The target was a NUDIX hydrolase from Edaphocola, possibly a single domain of the full protein. The binding site centred on a glutamate-rich helix, with neighbouring loops and the edge of a strand. The binder was a nanobody of 119 residues.

Target sequence: MSTLFNVRVYGIVINEQQEVLLSEEQYGKHHFVKFPGGGLDYGEGAIECIHREFEEELCLRIKHCTHFYTTDFFQKSMMDDTQIISIYYIVELEEGQEIPAHSDTGILYFHPINESLESKLSLPIDKVVGRMLENKV

Starting nanobody sequence: QVKLQESGGGLVQPGGSLRLSCASSVPVSRFIGTGWYRQAPGKQRELVAGITSKGRAKYADSVKGRFTISRDDAKNTVFLQMNSLTTEDTAVYYCNAYRVRLGGIEDYWGQGTQVTVSS

Predicted structure:
């Protein structure tokens, strides 16, 4: 049986209080706290993807983004029979925008970048990213 | 080279309606977002309405419920239906589109169309 890839692109938004934007989402019976983002569409690059996802999901325009991390170990989807590659960008938003309380898929809020961040995040790869952020702050 | 051409501006009485059009020289589906900004004399340019490649719309608080943005991908055109106009809506209206390419964000602007709401 062939195994398909599913490429995901996520944005890490850090405010002046050293808090990171999280999305609390429900998919069927699964509940997740994760970084905002989504799947890469055919015909776009990863940076195009994160700009599109932030506009569509959050109504937020990105000023600048910088690559942070791409998964370097095997990650199987919990939702379907695909292998996931996750790409994370540090995202700087254009000024003068308000973060909505809700996205298309969930509730948005800022969480401190401290020792509790890893446990707050639901997925193993997001926990790795959370730990990376704790070490760089 | 991307070109945006606005049309549909003009003089209208308070309470009236206008429909602005923005024709794009390339498919509007190539843009992450398209929309309308306006600038009144002595004021900064402000977002009026935006619409994404998947058809999600956003509006400034001052126009919610009165203005509707839409797009017609077959005609490569974005529309702004403006109802219940007031003198506060008097401004030059600019079509905007953006996408991301190697080298960053590419913003495109039309030349603007005047909307004047006056008794």
């Amino acid at each position: 049986m062939s195994t398909l890839f599913n490429v995901r692109v996520y944005g890490i938004v850090i405010n002046e209080q050293q808090e990171v934007l999280l999305s609390e989402e429900q998919y069927g019976k699964h509940h997740f706290v994760k970084f905002p983002g989504g799947g890469l569409d055919y015909g776009e690059g990863a940076i195009e993807c994160i700009h599109r996802e932030f506009e569509e999901e959050l109504c937020l325009r990105i000023k600048h983004c910088t690559h942070f991390y791409t998964t370097d170990f095997f990650q199987k989807s919990m939702m379907d029979d695909t292998q996931i590659i996750s790409i994370y960008y540090i995202v700087e938003l254009e000024e003068g925008q308000e973060i909505p309380a809700h996205s298309d898929t969930g509730i948005l809020y800022f969480h401190p970048i401290n020792e509790s961040l890893e446990s707050k995040l639901s997925l193993p790869i997001d926990k790795v990213v959370g730990r990376m952020l704790e070490n760089k702050v | 080279q991307v070109k945006l051409q606005e049309s549909g501006g003009g003089l209208v009485q308070p309470g009236g309606s206008l429909r602005l059009s923005c024709a794009s020289s390339v498919p509007v589906s190539r843009f992450i977002g398209t929309g309308w900004y306006r600038q009144a004399p002595g004021k900064q340019r402000e977002l009026v309405a935006g619409i994404t490649s998947k058809g999600r719309a956003k509006y400034a608080d001052s126009v919610k419920g009165r203005f509707t943005i839409s797009r017609d991908d077959a005609k490569n055109t974005v529309f702004l239906q403006m109802n219940s106009l007031t003198t506060e809506d008097t401004a030059v209206y600019y079509c905007n589109a953006y996408r991301v390419r190697l080298g960053g964000i590419e913003d495109y602007w039309g030349q603007g169309t005047q909307v004047t709401v006056s008794s």

Every structure, and every gain, loss or neutral effect, was a computational estimate rather than a measurement. Residues are numbered sequentially along each chain, not by an antibody scheme.

The target's helix presented E48, H51, R52 and E55 to L58, followed by a loop bearing C59 and R61. A second loop contributed Q97, E98, H102 and D104. The starting nanobody, which served as the first lead, reached the site with all three CDRs.

## Variant 1: position 58

Under a change of K to N at position 58, predicted binding was worse. In the current lead, this CDR2 lysine formed a salt bridge with the target's E55 and lay against C59. Asparagine is shorter and uncharged, so it probably could not replace that pairing, although the variant could not be placed reliably on the target.

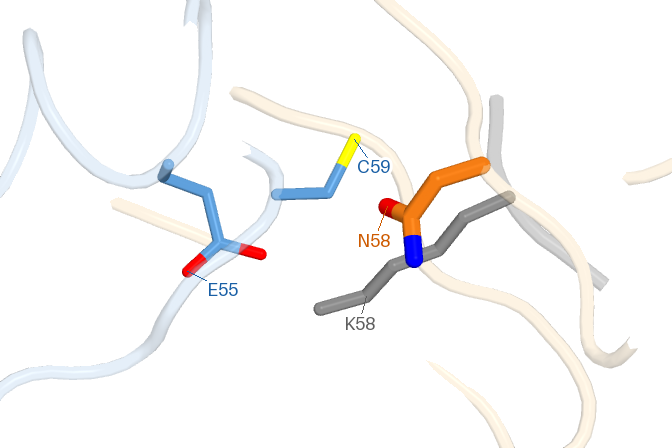
K to N at position 58 near the target's E55 and C59, with the old side chain gray, the new one orange and target residues blue. In every panel, a dashed line is a polar contact in that particular model; a bond that most other predictions lack is treated as absent in the text.

## Variant 2: position 105

Changing I to G at position 105 was expected to make binding much weaker. The CDR3 isoleucine had rested against the target's H51 and K63. No dependable bound structure emerged, but glycine presumably removed that nonpolar surface and loosened the loop.

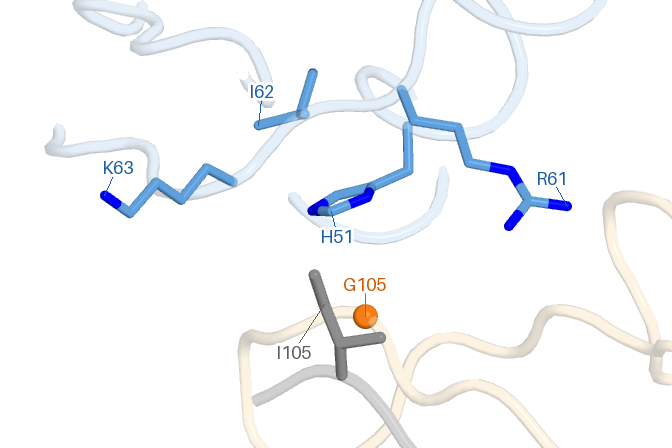
I to G at position 105, with the target's H51, R61, I62 and K63.

## Variant 3: position 98

After a change of Y to R at position 98, modelled binding deteriorated sharply. This CDR3 tyrosine had hydrogen-bonded to the target's E55 while packing against R61. The new binding mode was uncertain, but arginine would have traded the ring for a positive charge beside the already positive R61.

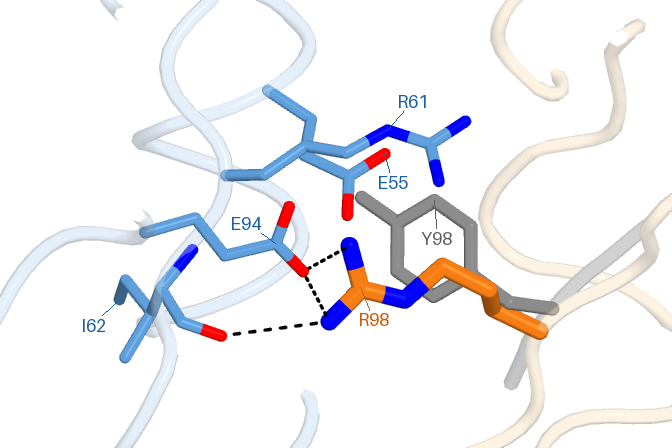
Y to R at position 98, with the target's E55, R61, I62 and E94.

## Variant 4: position 58

With K to V at position 58, the nanobody was likely a poorer binder than the current lead, and its placement was unresolved. Valine could not reproduce lysine's salt bridge to the target's E55. Since short polar and short nonpolar replacements had both lost ground, lysine's reach and charge seemed to matter.

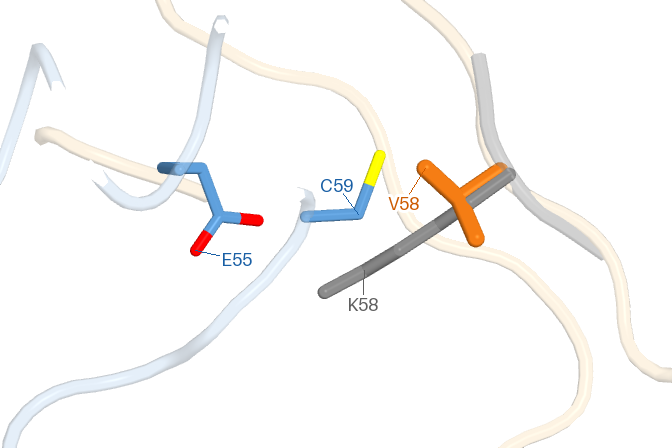
K to V at position 58, with the target's E55 and C59.

## Variant 5: position 52

Changing T to S at position 52 yielded a binder predicted to grip more firmly. The CDR2 threonine had touched the target's E55 and E56, whereas serine touched only E55. Dropping a methyl group while keeping the hydroxyl may have eased the fit against the helix, though the contacts alone did not explain the gain. This variant became the current lead.

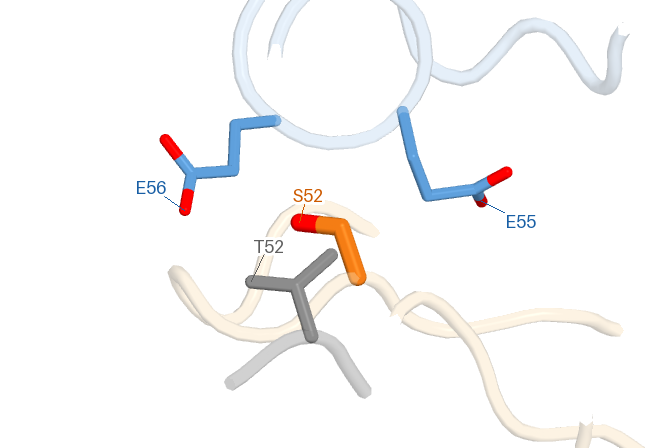
T to S at position 52, with the target's E55 and E56.

## Variant 6: positions 32 and 100

Under I to L at position 32 together with V to I at position 100, predicted affinity went up. In CDR1, residue 32 kept its contact with the target's H51 and exchanged E55 for R52. In CDR3, residue 100 still lay against E48 and H51.

Elsewhere, the binder's R56 gained contact with the target's L58 and its N96 formed a hydrogen bond to R61, while its S53 lost one to E56. The nonpolar side chains may have fitted better around H51, but this comparison could not apportion the credit. Both changes were carried forward.

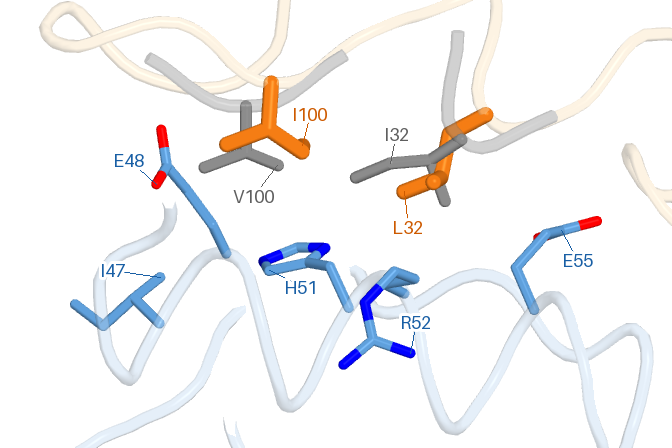
I to L at position 32 and V to I at position 100, with the target's I47, E48, H51, R52 and E55.

## Variant 7: position 100

With I to P at position 100, computed binding was far worse. Proline retained contact with the target's E48 but no longer reached H51, and the binder's R56 parted from the target's L58. Proline also restricts the backbone, so it may have distorted CDR3.

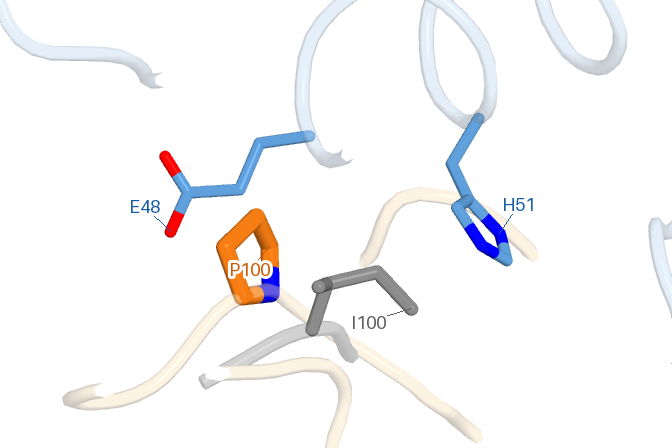
I to P at position 100, with the target's E48 and H51.

## Variant 8: position 105

Changing I to R at position 105 was expected to weaken binding. Arginine preserved isoleucine's packing on the target's H51, and added a hydrogen bond to the I62 backbone and a salt bridge with E94. The binder's T34 and Y37 also gained hydrogen bonds.

However, the new charge lay close to the target's R61. The binder's R56 lost its contacts with the target's E57 backbone and L58, and its K64 lost a salt bridge with the target's E98. Repulsion and disruption elsewhere apparently outweighed the new bonds.

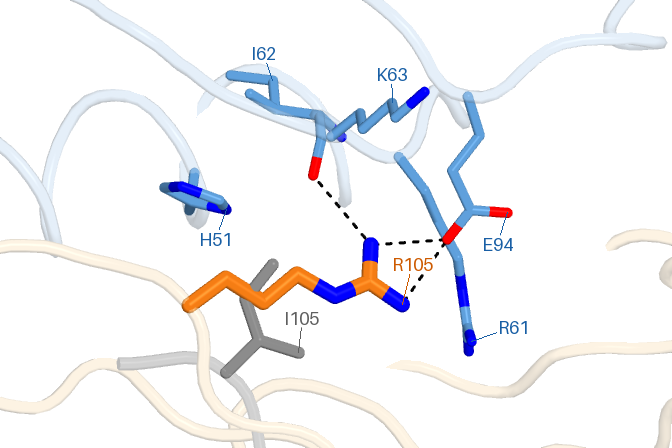
I to R at position 105, with the target's H51, R61, I62, K63 and E94.

## Variant 9: position 52

After S to D at position 52, predicted binding fell steeply. Serine had sat against the target's E55, within a run of three glutamates. No trustworthy complex was obtained, but an added carboxylate would probably have been repelled there.

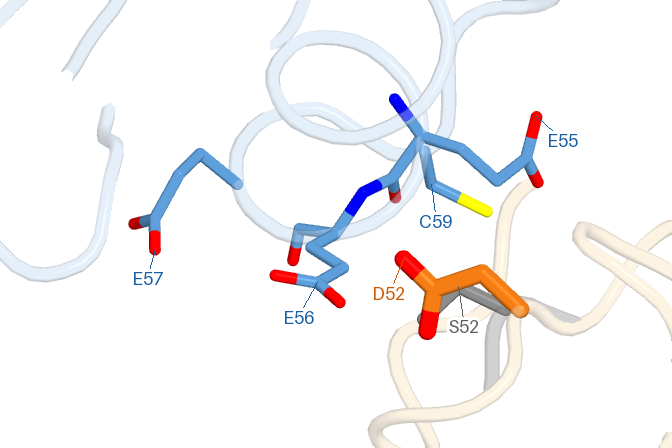
S to D at position 52, laid onto the earlier design's pose, with the target's E55, E56, E57 and C59.

## Variant 10: position 99

With R to T at position 99, the nanobody was likely a better binder than the current lead. Neither side chain made steady contact with the target, so the contacts offered no explanation. An indirect effect on the shape of CDR3 was possible, since the binder's Y98 and I100 lay on either side. The change was kept.

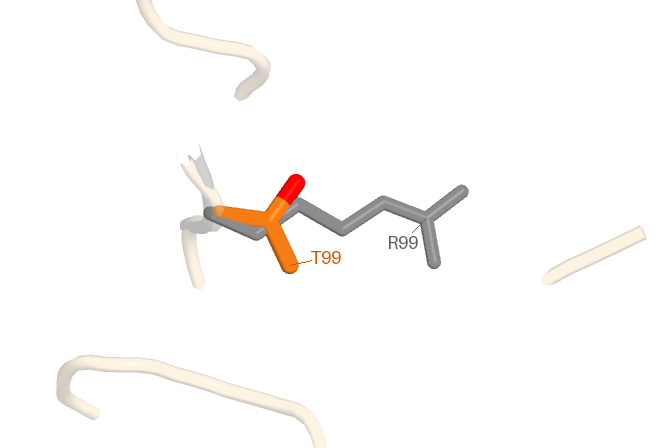
R to T at position 99, with no target residue close enough to be drawn.

## Variant 11: position 50

Changing G to N at position 50 gave a binder predicted to hold the target far less firmly. The CDR2 glycine had only grazed the target's C59, whereas asparagine hydrogen-bonded to E55. The added bond did not account for the loss; a side chain here may have crowded the interface.

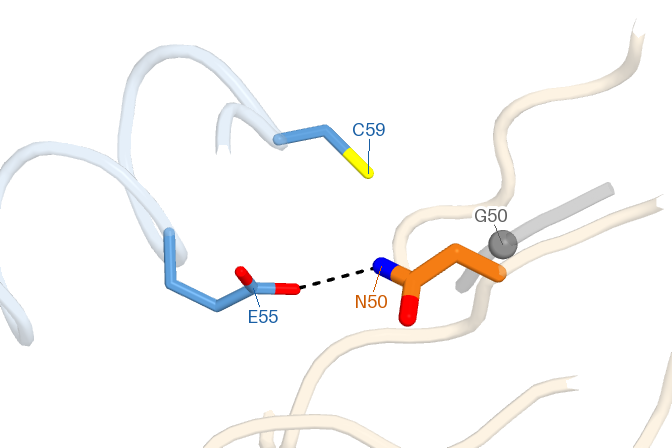
G to N at position 50, with the target's E55 and C59.

## Variant 12: positions 50 and 100

Under G to R at position 50 with I to L at position 100, computed affinity dropped greatly. Arginine formed a salt bridge with the target's E55 and lay against R61, while leucine added I47 to the existing E48 and H51 contacts.

The binder's S53 regained its bond to the target's E56, but its K58 lost hydrogen bonds to the C59 backbone and Q97, and its K64 lost the salt bridge to E98. Crowding at position 50 would fit the asparagine result, although the two changes were not separated.

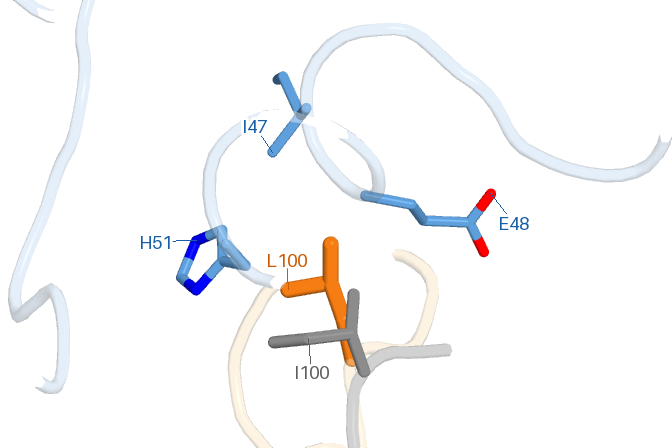
I to L at position 100, with the target's I47, E48 and H51.

## Variant 13: position 100

Under I to V at position 100, predicted binding was essentially unaffected. Both branched side chains packed against the target's E48 and H51. This reversal suggested that the earlier paired gain owed more to the binder's L32. The current lead retained isoleucine.

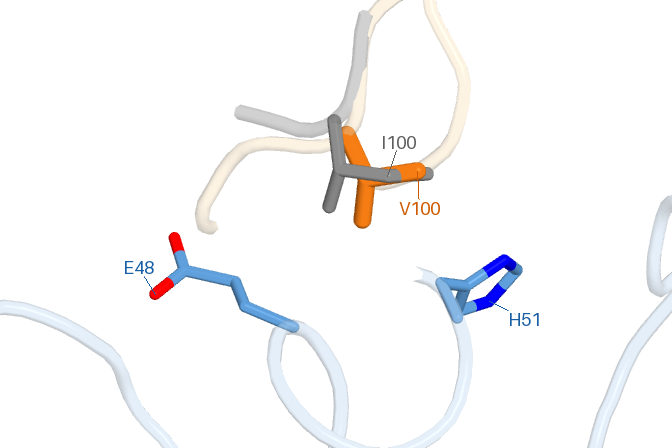
I to V at position 100, with the target's E48 and H51.

## Variant 14: position 98

Changing Y to G at position 98 was expected to make binding much weaker, and it left the binding mode undetermined. Glycine could supply neither tyrosine's hydrogen bond to the target's E55 nor its packing against E55 and R61. Together with the arginine result, this pointed to tyrosine as an anchor.

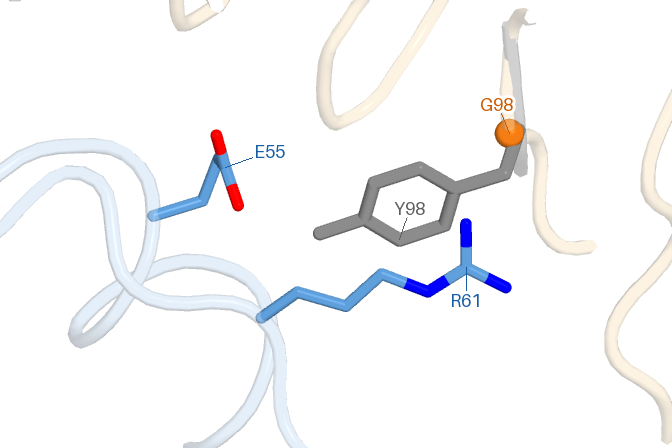
Y to G at position 98, laid onto the earlier design's pose, with the target's E55 and R61.

## Variant 15: position 107

After D to W at position 107, modelled binding deteriorated severely. The CDR3 aspartate had formed a salt bridge with the target's R61. The variant could not be positioned with confidence, but both the lost charge and tryptophan's bulk were plausible causes.

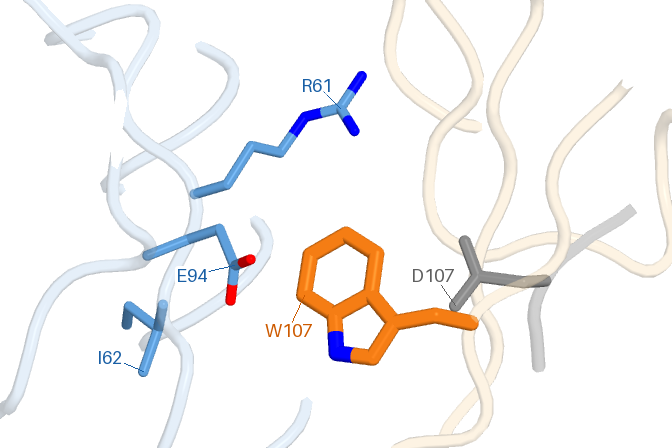
D to W at position 107, with the target's R61, I62 and E94.

## Variant 16: position 56

With R to Y at position 56, the nanobody was likely a poorer binder than the current lead. The CDR2 arginine had hydrogen-bonded to the target's backbone at E57 and H102, lain along E57 to C59, and formed a salt bridge with D104. Tyrosine touched E56, C59 and D104 and hydrogen-bonded to D104. Its neutral hydroxyl seemed a poor substitute for a charged group with several hydrogen-bond donors.

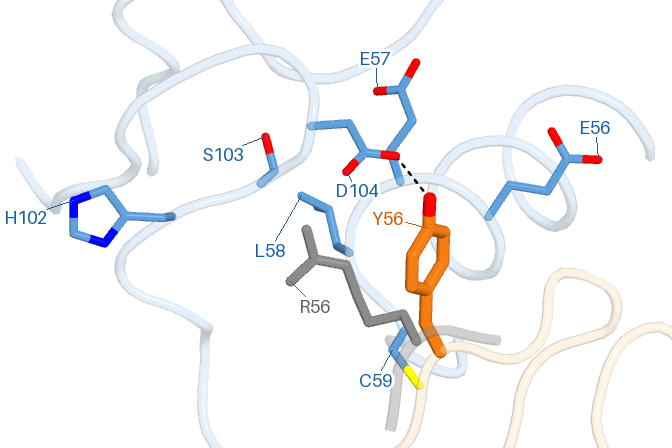
R to Y at position 56, with the target's E56, E57, L58, C59, H102, S103 and D104.

## Variant 17: positions 50 and 107

Combining G to R at position 50 with D to L at position 107 yielded a binder predicted to grip far less firmly, with no reliable placement. Arginine added bulk where glycine had skimmed the target's C59, and leucine removed the charge that paired with R61. Either could have been responsible.

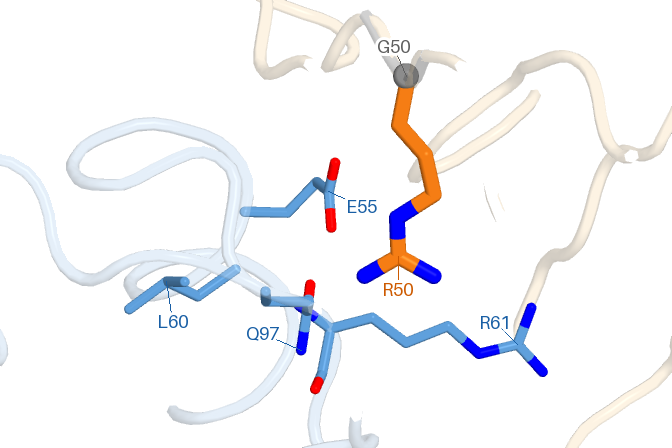
G to R at position 50, laid onto the earlier design's pose, with the target's E55, L60, R61 and Q97.

## The final design

The best design was variant 10, which carried I to L at position 32, T to S at position 52, R to T at position 99 and V to I at position 100. It was predicted to bind far better than the starting nanobody, and its interface was modelled with moderate confidence.

Final sequence: QVKLQESGGGLVQPGGSLRLSCASSVPVSRFLGTGWYRQAPGKQRELVAGISSKGRAKYADSVKGRFTISRDDAKNTVFLQMNSLTTEDTAVYYCNAYTIRLGGIEDYWGQGTQVTVSS

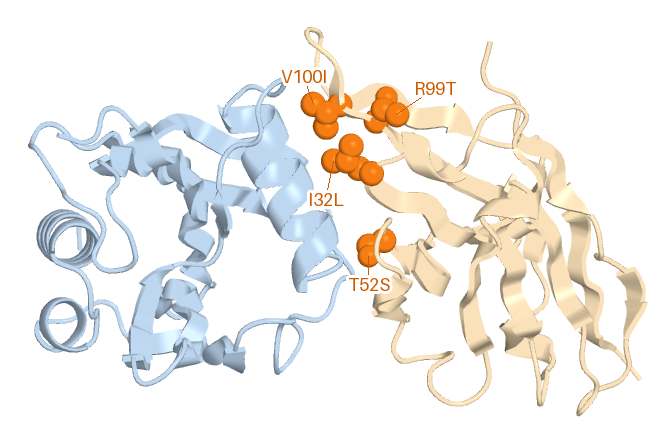
The whole final complex, with the target pale blue, the binder pale orange and side chains that differ from the start as orange spheres.

## What the target wanted

The predictions favored nonpolar side chains around the target's H51: leucine at binder position 32, isoleucine or valine at 100, and isoleucine at 105. They favored tyrosine at 98 to span the target's E55 and R61, and aspartate at 107 to pair with R61.

In CDR2, the preferred residues were arginine at 56, reaching the target's D104 and nearby backbone, and lysine at 58, which finally bonded to C59 and Q97. Small residues suited positions 50 and 52, namely glycine and serine. Threonine was preferred to arginine at 99, for reasons the contacts did not reveal.

The features to avoid were bulk at position 50, negative charge at 52, proline at 100, and glycine or arginine at 98 or 105. A new hydrogen bond or salt bridge was not enough to improve predicted binding, particularly when established contacts were lost.